Client: The target is a VOC domain-containing protein, with this sequence: MPNPFHLAVQVRDIEEARGFYGKLLGCAEGRSSDSWVDFDLYGHQFVCHLNPDLGSASDNLHRNAVDGHGVPVPHFGVVLDMPAWEALVDRLTRAGVRFEIEPYIRFRGEPGEQATMFFLDPSGNALEFKAFRDIEGQLFAT

The starting minibinder is: DLKEYGRMILFVNDPDFIVYIYPNEELTYKERRALQKVGRKVGRKLLKDNPEGDVIGELTFRGKTYKIRVEREQ

Predicted structure:
Amino acid sequence: MPNPFHLAVQVRDIEEARGFYGKLLGCAEGRSSDSWVDFDLYGHQFVCHLNPDLGSASDNLHRNAVDGHGVPVPHFGVVLDMPAWEALVDRLTRAGVRFEIEPYIRFRGEPGEQATMFFLDPSGNALEFKAFRDIEGQLFAT
Amino acid sequence: DLKEYGRMILFVNDPDFIVYIYPNEELTYKERRALQKVGRKVGRKLLKDNPEGDVIGELTFRGKTYKIRVEREQ
């Protein structure tokens, strides 16, 4: 594994972040205090810092056009293999999460098969999870 | 202007379970915290009364009814 990525975001409530990232997304919790908690986001260090003044910040999202969709910027997430991506879609759908960009798969059954989805955490942070049939061959393809 | 209710999911974390609360309107900070406290109590009772699997139910608080889902930690 290359050196893991480190990312920190603001959240409106630490226990709510534990529910979303720890339970719904299944990220193992690491260290914490009254004002922050970190998670193992698929091998990367992901830290939530409490900002109690952060309300429903979804109205502040900036969007750029990508593949005919308006994608939130900034956003973060992980590139998964297809089975892991599909399992996450199932969990999010069962929980009733509203997607910013509905999960979709391009080139299904073909060598170029890939997928993406976008959704928000309770504090308005934007997440994208991508998938490829062959991550090693496709991630940086030209 | 109707808000998309899926984005208003409130997460009530507990060591033994999680409660998802689905409001159909935006809530203030105080309303959210009060509802989450009640949701934890109701969620614990629903799991006690339903020893098998996850529970889909309702929570009534201050004259409003909220759909909820309760999942066991496992």

Consultant: All structures and binding outcomes here are computed estimates, never measured.

Client: The first round makes Y20F and R69H. Binder Tyr20 rests on target Ala95, and binder Arg69 lies against the like-charged target Arg94. Will these changes let the binder engage more strongly?

Consultant: No, about as strongly, by prediction. The new phenylalanine touches target Leu24 and Ala95, the histidine finds no steady partner, and binder Glu73 leaves target Lys23. The hydroxyl at position 20 looks dispensable, though opposing effects could cancel. The starting design remains the incumbent, the best so far, on which each round builds.

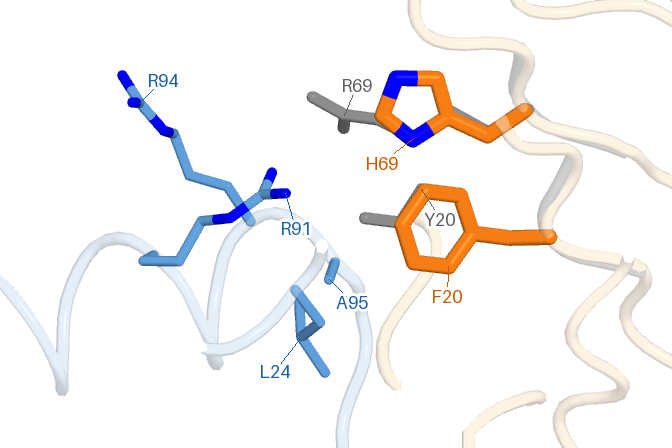
Y20F and R69H, with old side chains gray, new ones orange, and target Leu24, Arg94 and Ala95 blue. Dashes in these pictures mark polar contacts in a single prediction; the text follows the consensus of the predictions, so the two can differ.

Client: Binder Tyr22, on the second strand, touches target Ala95 and hydrogen-bonds to its backbone. If the incumbent acquires Y22G, which way would binding move?

Consultant: Sharply downward, the prediction says, with no reliable bound arrangement. Glycine removes both ring and hydroxyl, and probably loosens the strand too.

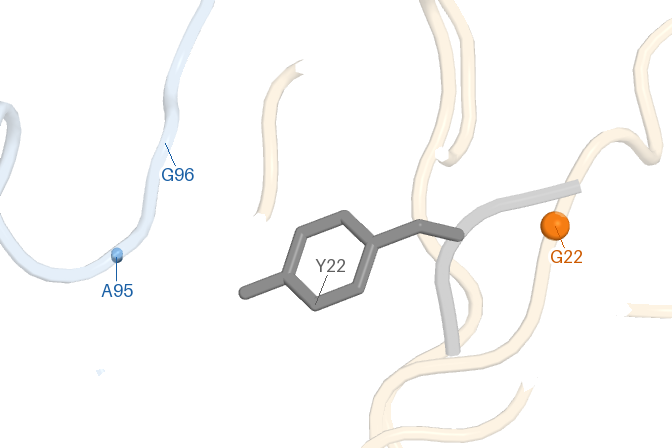
Y22G beside target Ala95 and Gly96.

Client: Binder Arg7, on the first strand, lies against target Arg98 and forms a salt bridge with target Glu100. Does R7P make the association less stable?

Consultant: Yes, the predicted association becomes far less stable, and the binder has no clear placement. Proline cannot keep the salt bridge, and its missing backbone amide hydrogen may disrupt the strand.

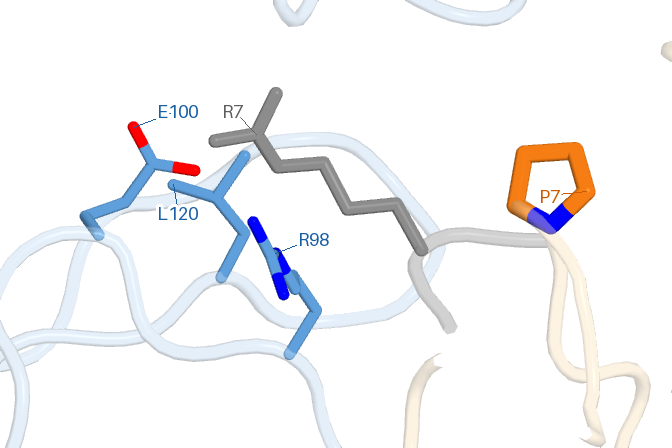
R7P laid onto the incumbent's pose, near target Arg98 and Glu100.

Client: Next come R7Q, F11K and F17N. Besides the binder's Arg7, these replace its Phe11, nestled among target Glu16, Gly19, Phe20, Leu24 and Pro122, and its Phe17, which grazes target Lys23. Does the set favour binding or disfavour it?

Consultant: It heavily disfavours predicted binding, leaving no trustworthy complex. A charged lysine in a largely nonpolar pocket is a plausible cause, but the three changes cannot be separated.

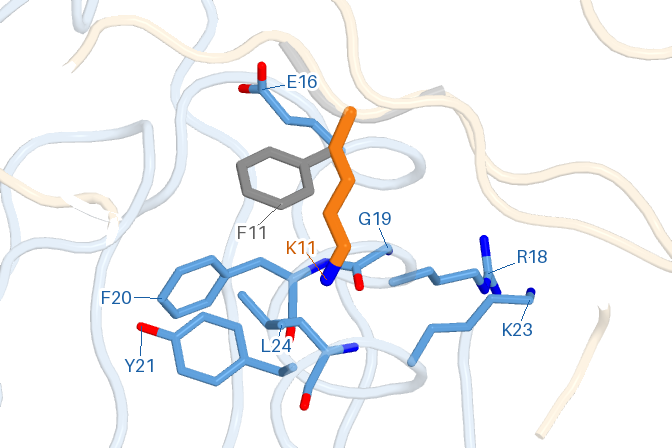
F11K overlaid on the incumbent's pose, among target Glu16, Gly19, Phe20 and Leu24.

Client: F11A replaces that same first-strand ring, and E26R changes a binder loop glutamate that brushes target Ser56. Is this variant worth pursuing for binding?

Consultant: No, it is predicted to bind far worse, with no settled position on the target. Alanine would leave the pocket mostly empty, which again suggests the ring matters, although the loop's charge reversal may contribute.

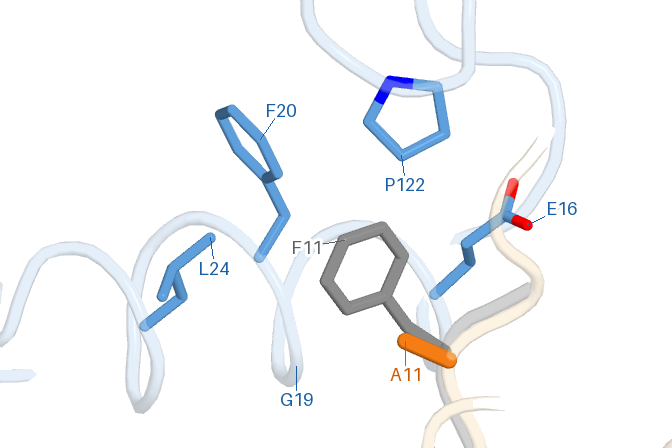
F11A placed on the incumbent's pose, with target Phe20, Leu24 and Pro122.

Client: The binder's Glu4 skims target Arg98, its Ile9 sits on target Gly96 and Val97, and its Arg69 meets target Arg94. Are E4D, I9S and R69W likely to reinforce the interaction?

Consultant: No, they are expected to undermine it severely. No dependable contacts emerge to explain why. Small, polar serine may forfeit isoleucine's nonpolar fit, or tryptophan may crowd its surroundings.

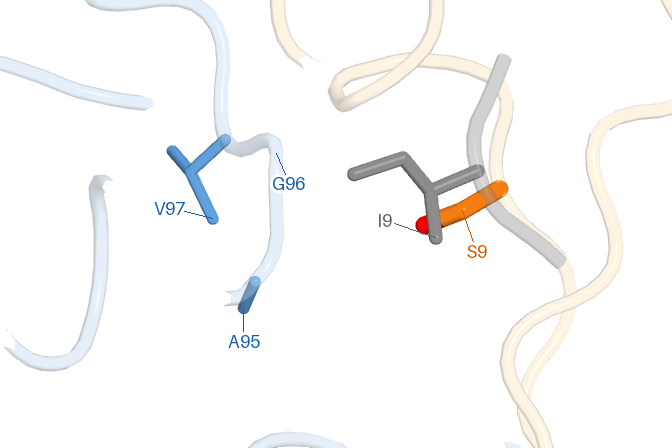
I9S next to target Ala95, Gly96 and Val97.

Client: Binder Asn13 hydrogen-bonds to target Glu15 and Lys23 and touches target Arg18 and Gly19, while binder Arg7 pairs with target Glu100. Will R7I with N13D make the binder engage more strongly?

Consultant: No, less strongly in the prediction. The binder shifts, with its Ile7 on target Val97. Its Asp13 stays against target Arg18 and Gly19 and forms a salt bridge with target Lys23, and its Arg40 forms another with target Glu15. These apparently fail to repay the lost pairing and hydrogen bonds.

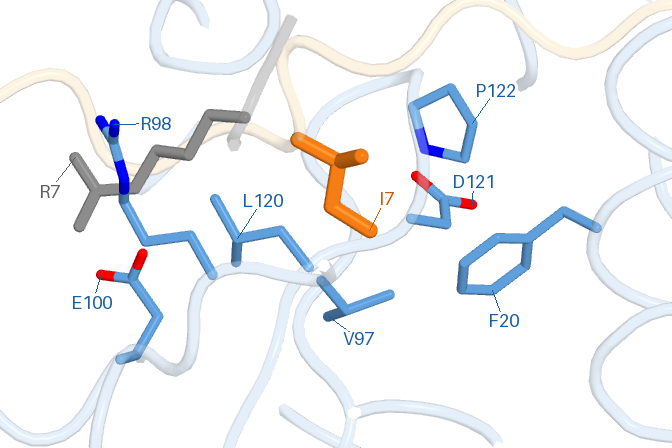
R7I with target Val97, Arg98 and Glu100.

Client: Suppose the incumbent acquires E4D, Y22E and D54N. The binder's Glu4 hardly reaches target Arg98, its Tyr22 bonds to target Ala95, and its Asp54 has no steady partner. Where would binding move?

Consultant: Far downward, most likely, as no convincing complex is predicted. Losing Tyr22 is my main suspect, given the glycine result, since a charged glutamate offers neither a ring nor a hydrogen-bond donor.

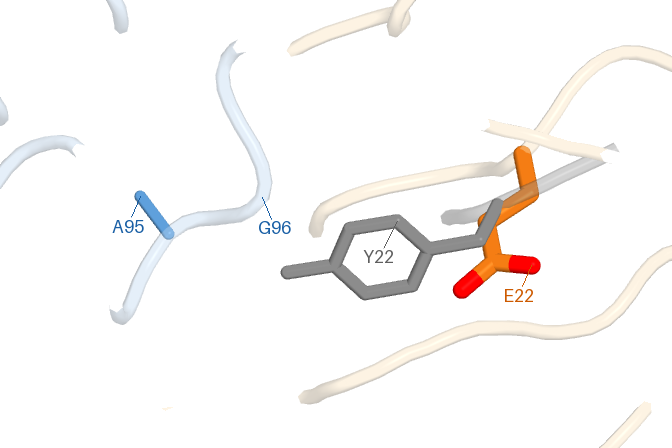
Y22E near target Ala95 and Gly96.

Client: Y20E and R69Y revisit the binder residues lying against target Ala95 and Arg94. Do they make the association less stable?

Consultant: Yes, much less stable as modelled, with no definite docking. Phenylalanine was tolerated at binder position 20, so placing a charge beside this nonpolar patch may be the trouble, though R69Y could share the blame.

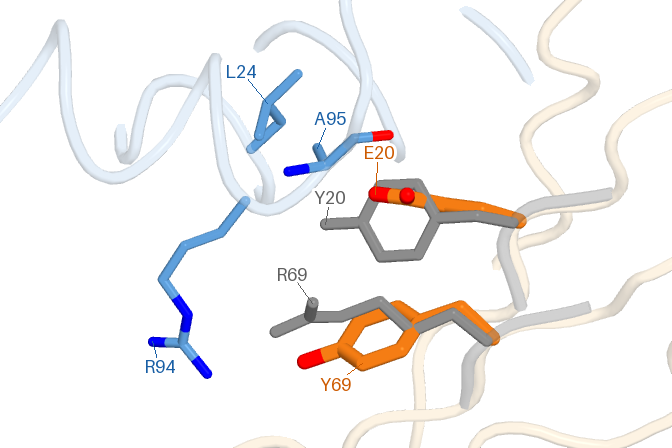
Y20E and R69Y superimposed on the incumbent's pose, with target Leu24, Arg94 and Ala95.

Client: F11Y adds a hydroxyl to the binder ring surrounded by target Glu16, Gly19, Phe20, Leu24 and Pro122. Does that favour binding or disfavour it?

Consultant: It favours predicted binding, and this variant becomes the incumbent. Tyr11 keeps the same neighbours, so the contacts don't explain the gain. Perhaps the ring fills the pocket while the hydroxyl suits its polar rim.

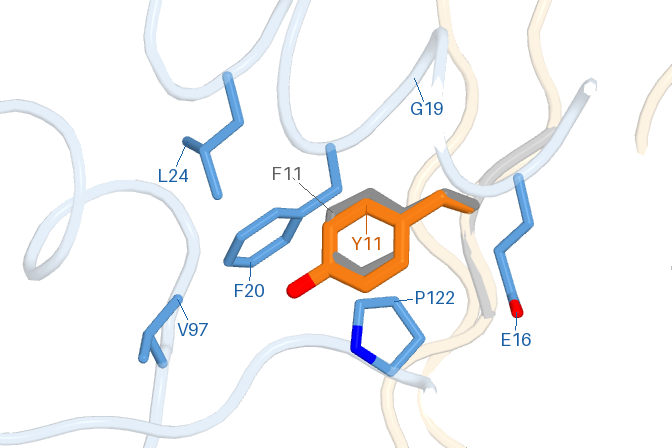
F11Y amid target Glu16, Gly19, Phe20, Leu24 and Pro122.

Client: Now take R7I, Y22F and E73V. The binder's Arg7 pairs with target Glu100 beside target Arg98, its Tyr22 bonds to the backbone of target Ala95, and its Glu73 touches target Lys23. Is the interaction likely to be reinforced?

Consultant: No, it is predicted to be badly undermined, and the binder cannot be placed reliably. An earlier variant with R7I still docked, which hints at a cost from losing the Tyr22 hydroxyl or Glu73, but nothing is isolated.

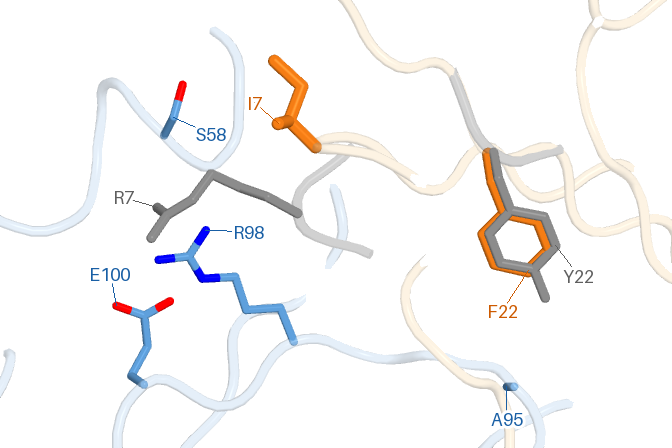
R7I and Y22F laid over the incumbent's pose, with target Ala95, Arg98 and Glu100.

Client: The binder's Lys3, in a loop, just brushes target Gly96, its Met8 has no steady contact, and its Ile18 rests on target Gly19 and Lys23. Will K3R, M8Y and I18L let it engage more strongly?

Consultant: Yes, more strongly by prediction, and all three are carried forward. Binder Arg3 lies along target Gly96 and Val97, makes a backbone hydrogen bond with target Arg98 and forms a salt bridge with target Glu102. The leucine keeps isoleucine's contacts, and the new tyrosine has no steady partner. Meanwhile binder Tyr11 loses target Gly19, and binder Arg69 lets go of target Arg94. The newly anchored loop is the likeliest benefit, though that is an inference.

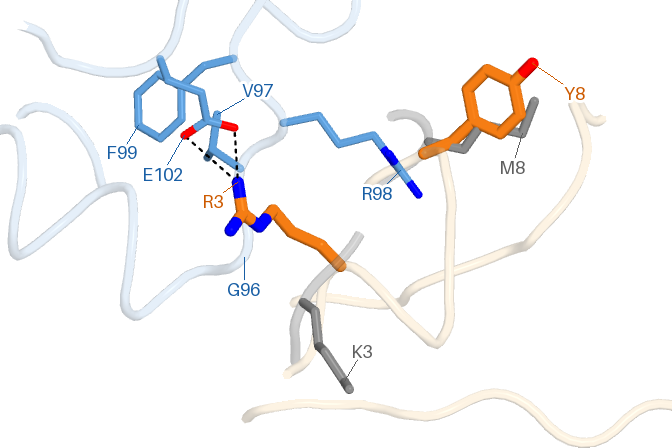
K3R and M8Y, with target Gly96, Val97, Arg98 and Glu102.

Client: R3I replaces that arginine, and Y22L replaces the binder tyrosine bonded to target Ala95. If the incumbent acquires both, which way would binding go?

Consultant: Steeply downward, as computed, without a credible bound structure. Neither new side chain can form hydrogen bonds or salt bridges. The result fits the other Tyr22 replacements, leaving the share of R3I unclear.

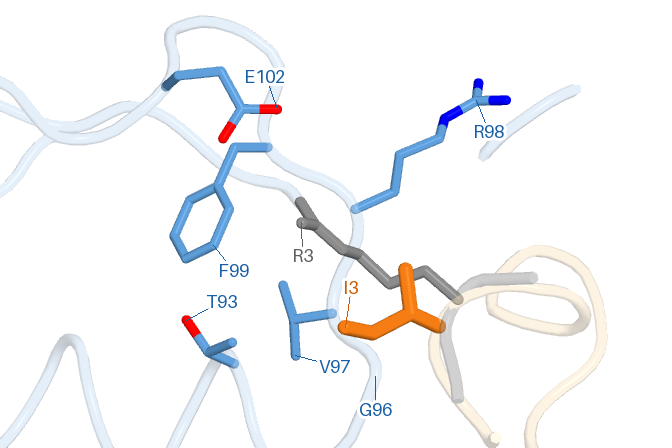
R3I alongside target Gly96, Arg98, Phe99 and Glu102.

Client: Consider R3M, Q36M and E73S. The binder's Arg3 and Glu73 form salt bridges with target Glu102 and Lys23 respectively, and its helix residue Gln36 grazes target Asp13 and Glu16. Does the association become less stable?

Consultant: No, predicted stability is about the same, so the incumbent stays. Binder Met3 settles on target Phe99, while binder Met36 and Ser73 only skim target Glu16 and Lys23. Binder Arg69 regains a hydrogen bond to the backbone of target Arg94. Neither salt bridge seems essential, perhaps because the new contacts compensate.

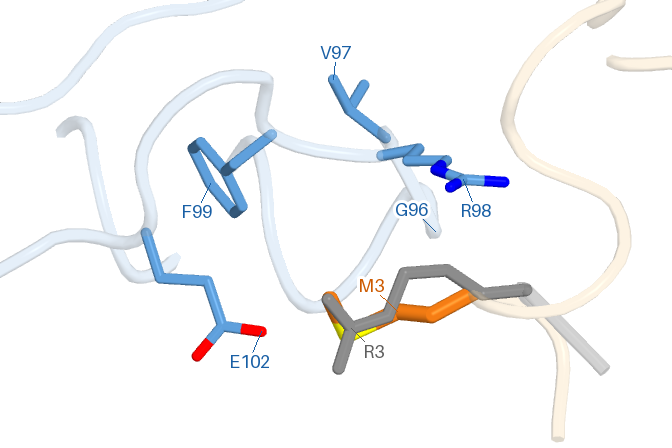
R3M near target Arg98, Phe99 and Glu102.

Client: In the incumbent, binder Arg7 only brushes target Arg98, binder Arg32 lies against the like-charged target Arg12, and binder Asp54 has no steady partner. Do R7W, R32Q and D54V favour binding or disfavour it?

Consultant: They strongly disfavour it in the prediction, and no clear docking survives. Any relief of charge repulsion is apparently outweighed. Tryptophan may be too bulky, or Arg32 may provide useful packing.

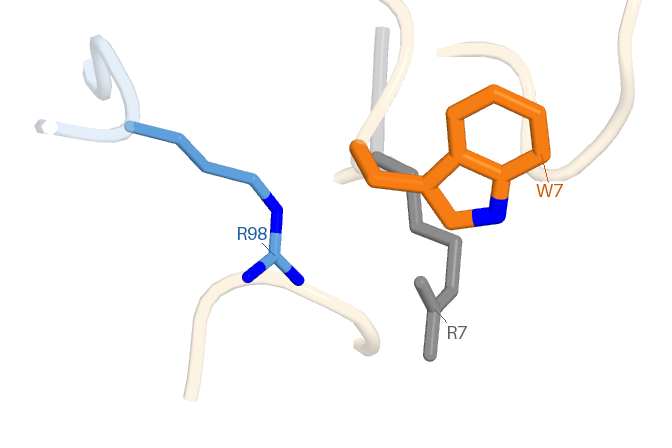
R7W set onto the incumbent's pose, beside target Arg98.

Client: N13D comes alone this round, replacing the binder amide that hydrogen-bonds to target Glu15 and Lys23. Is it worth pursuing for binding?

Consultant: No, it is expected to bind worse. The aspartate still touches target Arg18 and Gly19 and gains a salt bridge with target Lys23, while binder Glu71 pairs with target Arg91. But a negative charge now sits near target Glu15. Neutral asparagine probably fits better because it can donate a hydrogen bond to the acid and accept one from the lysine.

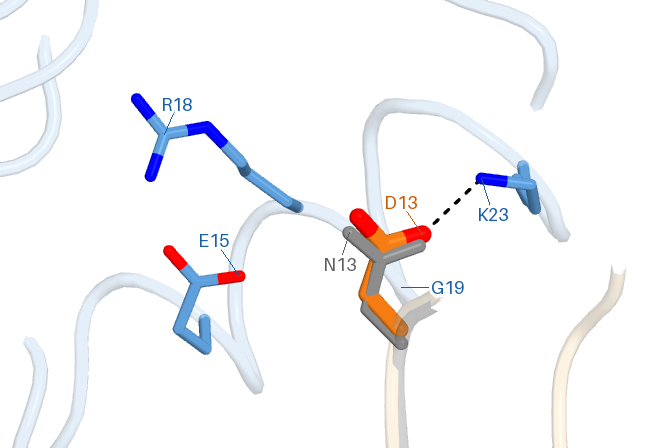
N13D with target Glu15, Arg18, Gly19 and Lys23.

Client: The binder's Leu10 grazes target Arg12 and Glu16. On its fourth strand, Arg69 sits near target Arg94 and Glu71 has no steady contact. Are L10Y, R69Y and E71W likely to reinforce the interaction?

Consultant: No, they likely undermine it greatly, with no reliable complex predicted. Three large aromatics might crowd the interface or disturb the sheet, but there are no contacts to settle that.

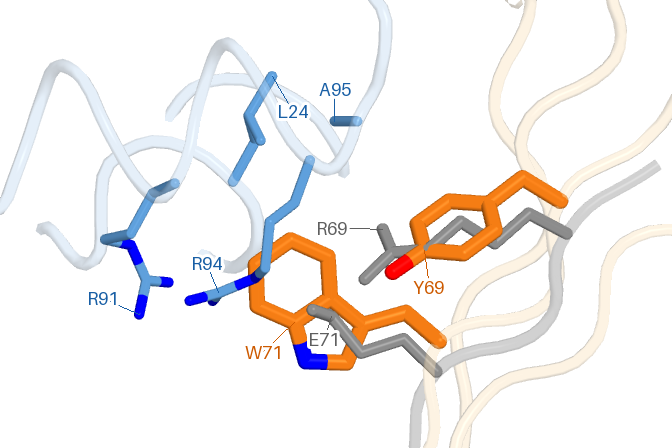
R69Y and E71W, with target Arg91, Arg94 and Ala95.

Client: Neither binder Pro23, on the second strand, nor binder Arg33, on the helix, touches the target steadily. Will P23Y and R33K make the binder engage more strongly?

Consultant: Yes, more strongly as modelled, and both join the incumbent. Binder Tyr23 hydrogen-bonds to target Arg12 and Ser56, and binder Lys33 forms a salt bridge with target Asp13. The binder's Tyr8 now meets target Ser56, its Tyr29 meets target Pro52, and its Tyr11 gains a backbone hydrogen bond with target Glu16. Its Tyr22 loses packing against target Ala95 but keeps the hydrogen bond. The pair probably helps by widening the interface.

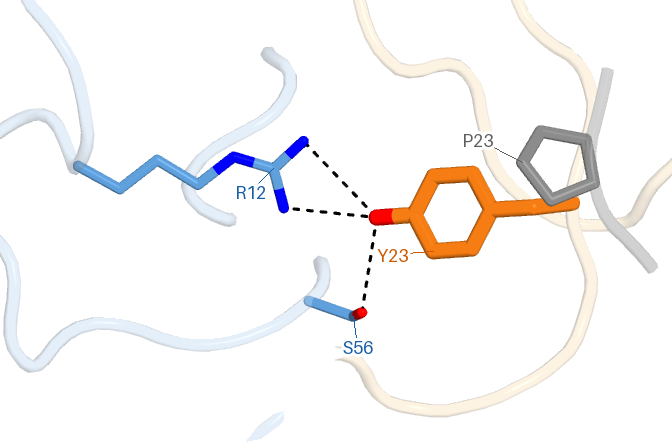
P23Y with target Arg12 and Ser56.

Client: Binder Tyr8 now rests against target Ser56 and Ala57. Will Y8N strengthen the engagement?

Consultant: No, predicted binding is about as strong, and the incumbent stays. Asparagine scarcely reaches those residues. Binder Arg7 gains contact with target Arg98, while backbone hydrogen bonds disappear between binder Gly6 and target Arg98, and between binder Glu26 and target Ser56. The ring seems to add little.

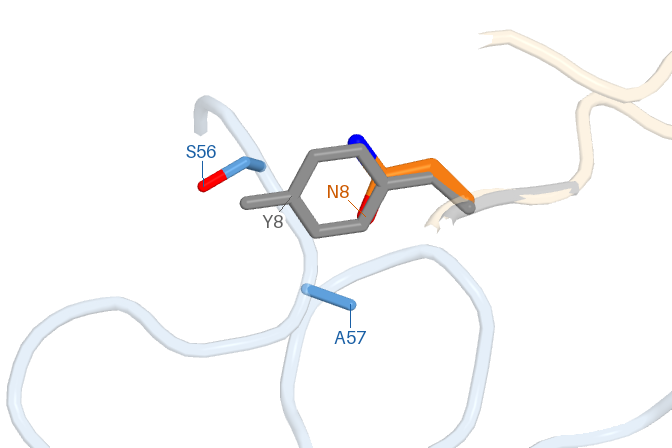
Y8N beside target Ser56 and Ala57.

Client: Which design is best overall?

Consultant: The one carrying F11Y, K3R, M8Y, I18L, P23Y and R33K. It has a confidently modelled interface and is predicted to bind far better than the start. Its sequence is: DLREYGRYILYVNDPDFLVYIYYNEELTYKERKALQKVGRKVGRKLLKDNPEGDVIGELTFRGKTYKIRVEREQ

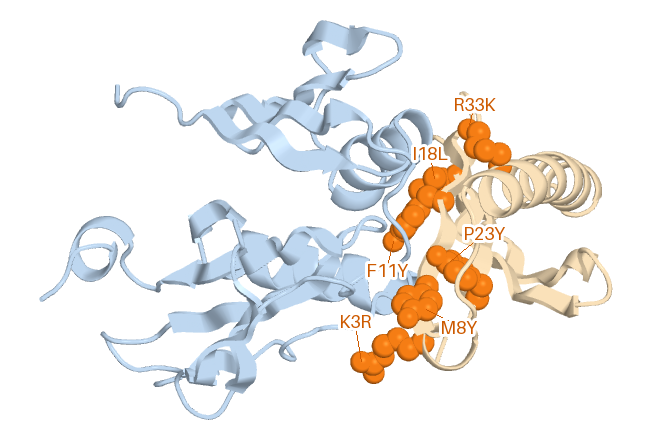
The whole final complex, with the target pale blue, the binder pale orange, and side chains that differ from the start as orange spheres.

Client: What does this target want from a binder?

Consultant: The predictions favour an aromatic at binder position 11, tyrosine over phenylalanine, against target Phe20, Leu24 and Pro122. They favour asparagine at 13, between target Glu15 and Lys23, and tyrosine at 22, bonding to the backbone of target Ala95.

With less certainty, since the changes came in groups, they favour nonpolar side chains at binder positions 9 and 18, a ring at 20, and tyrosine at 23 with lysine at 33 to reach target Arg12, Ser56 and Asp13. Binder position 3 seems to suit a long side chain, arginine or methionine, while position 8 is forgiving.

They argue against proline at binder position 7, aspartate at 13 and replacing Tyr22, and probably against a small residue at 11, charges at 11 or 20, and large aromatics at 69. An added salt bridge does not guarantee better predicted binding, especially when it brings a like charge close.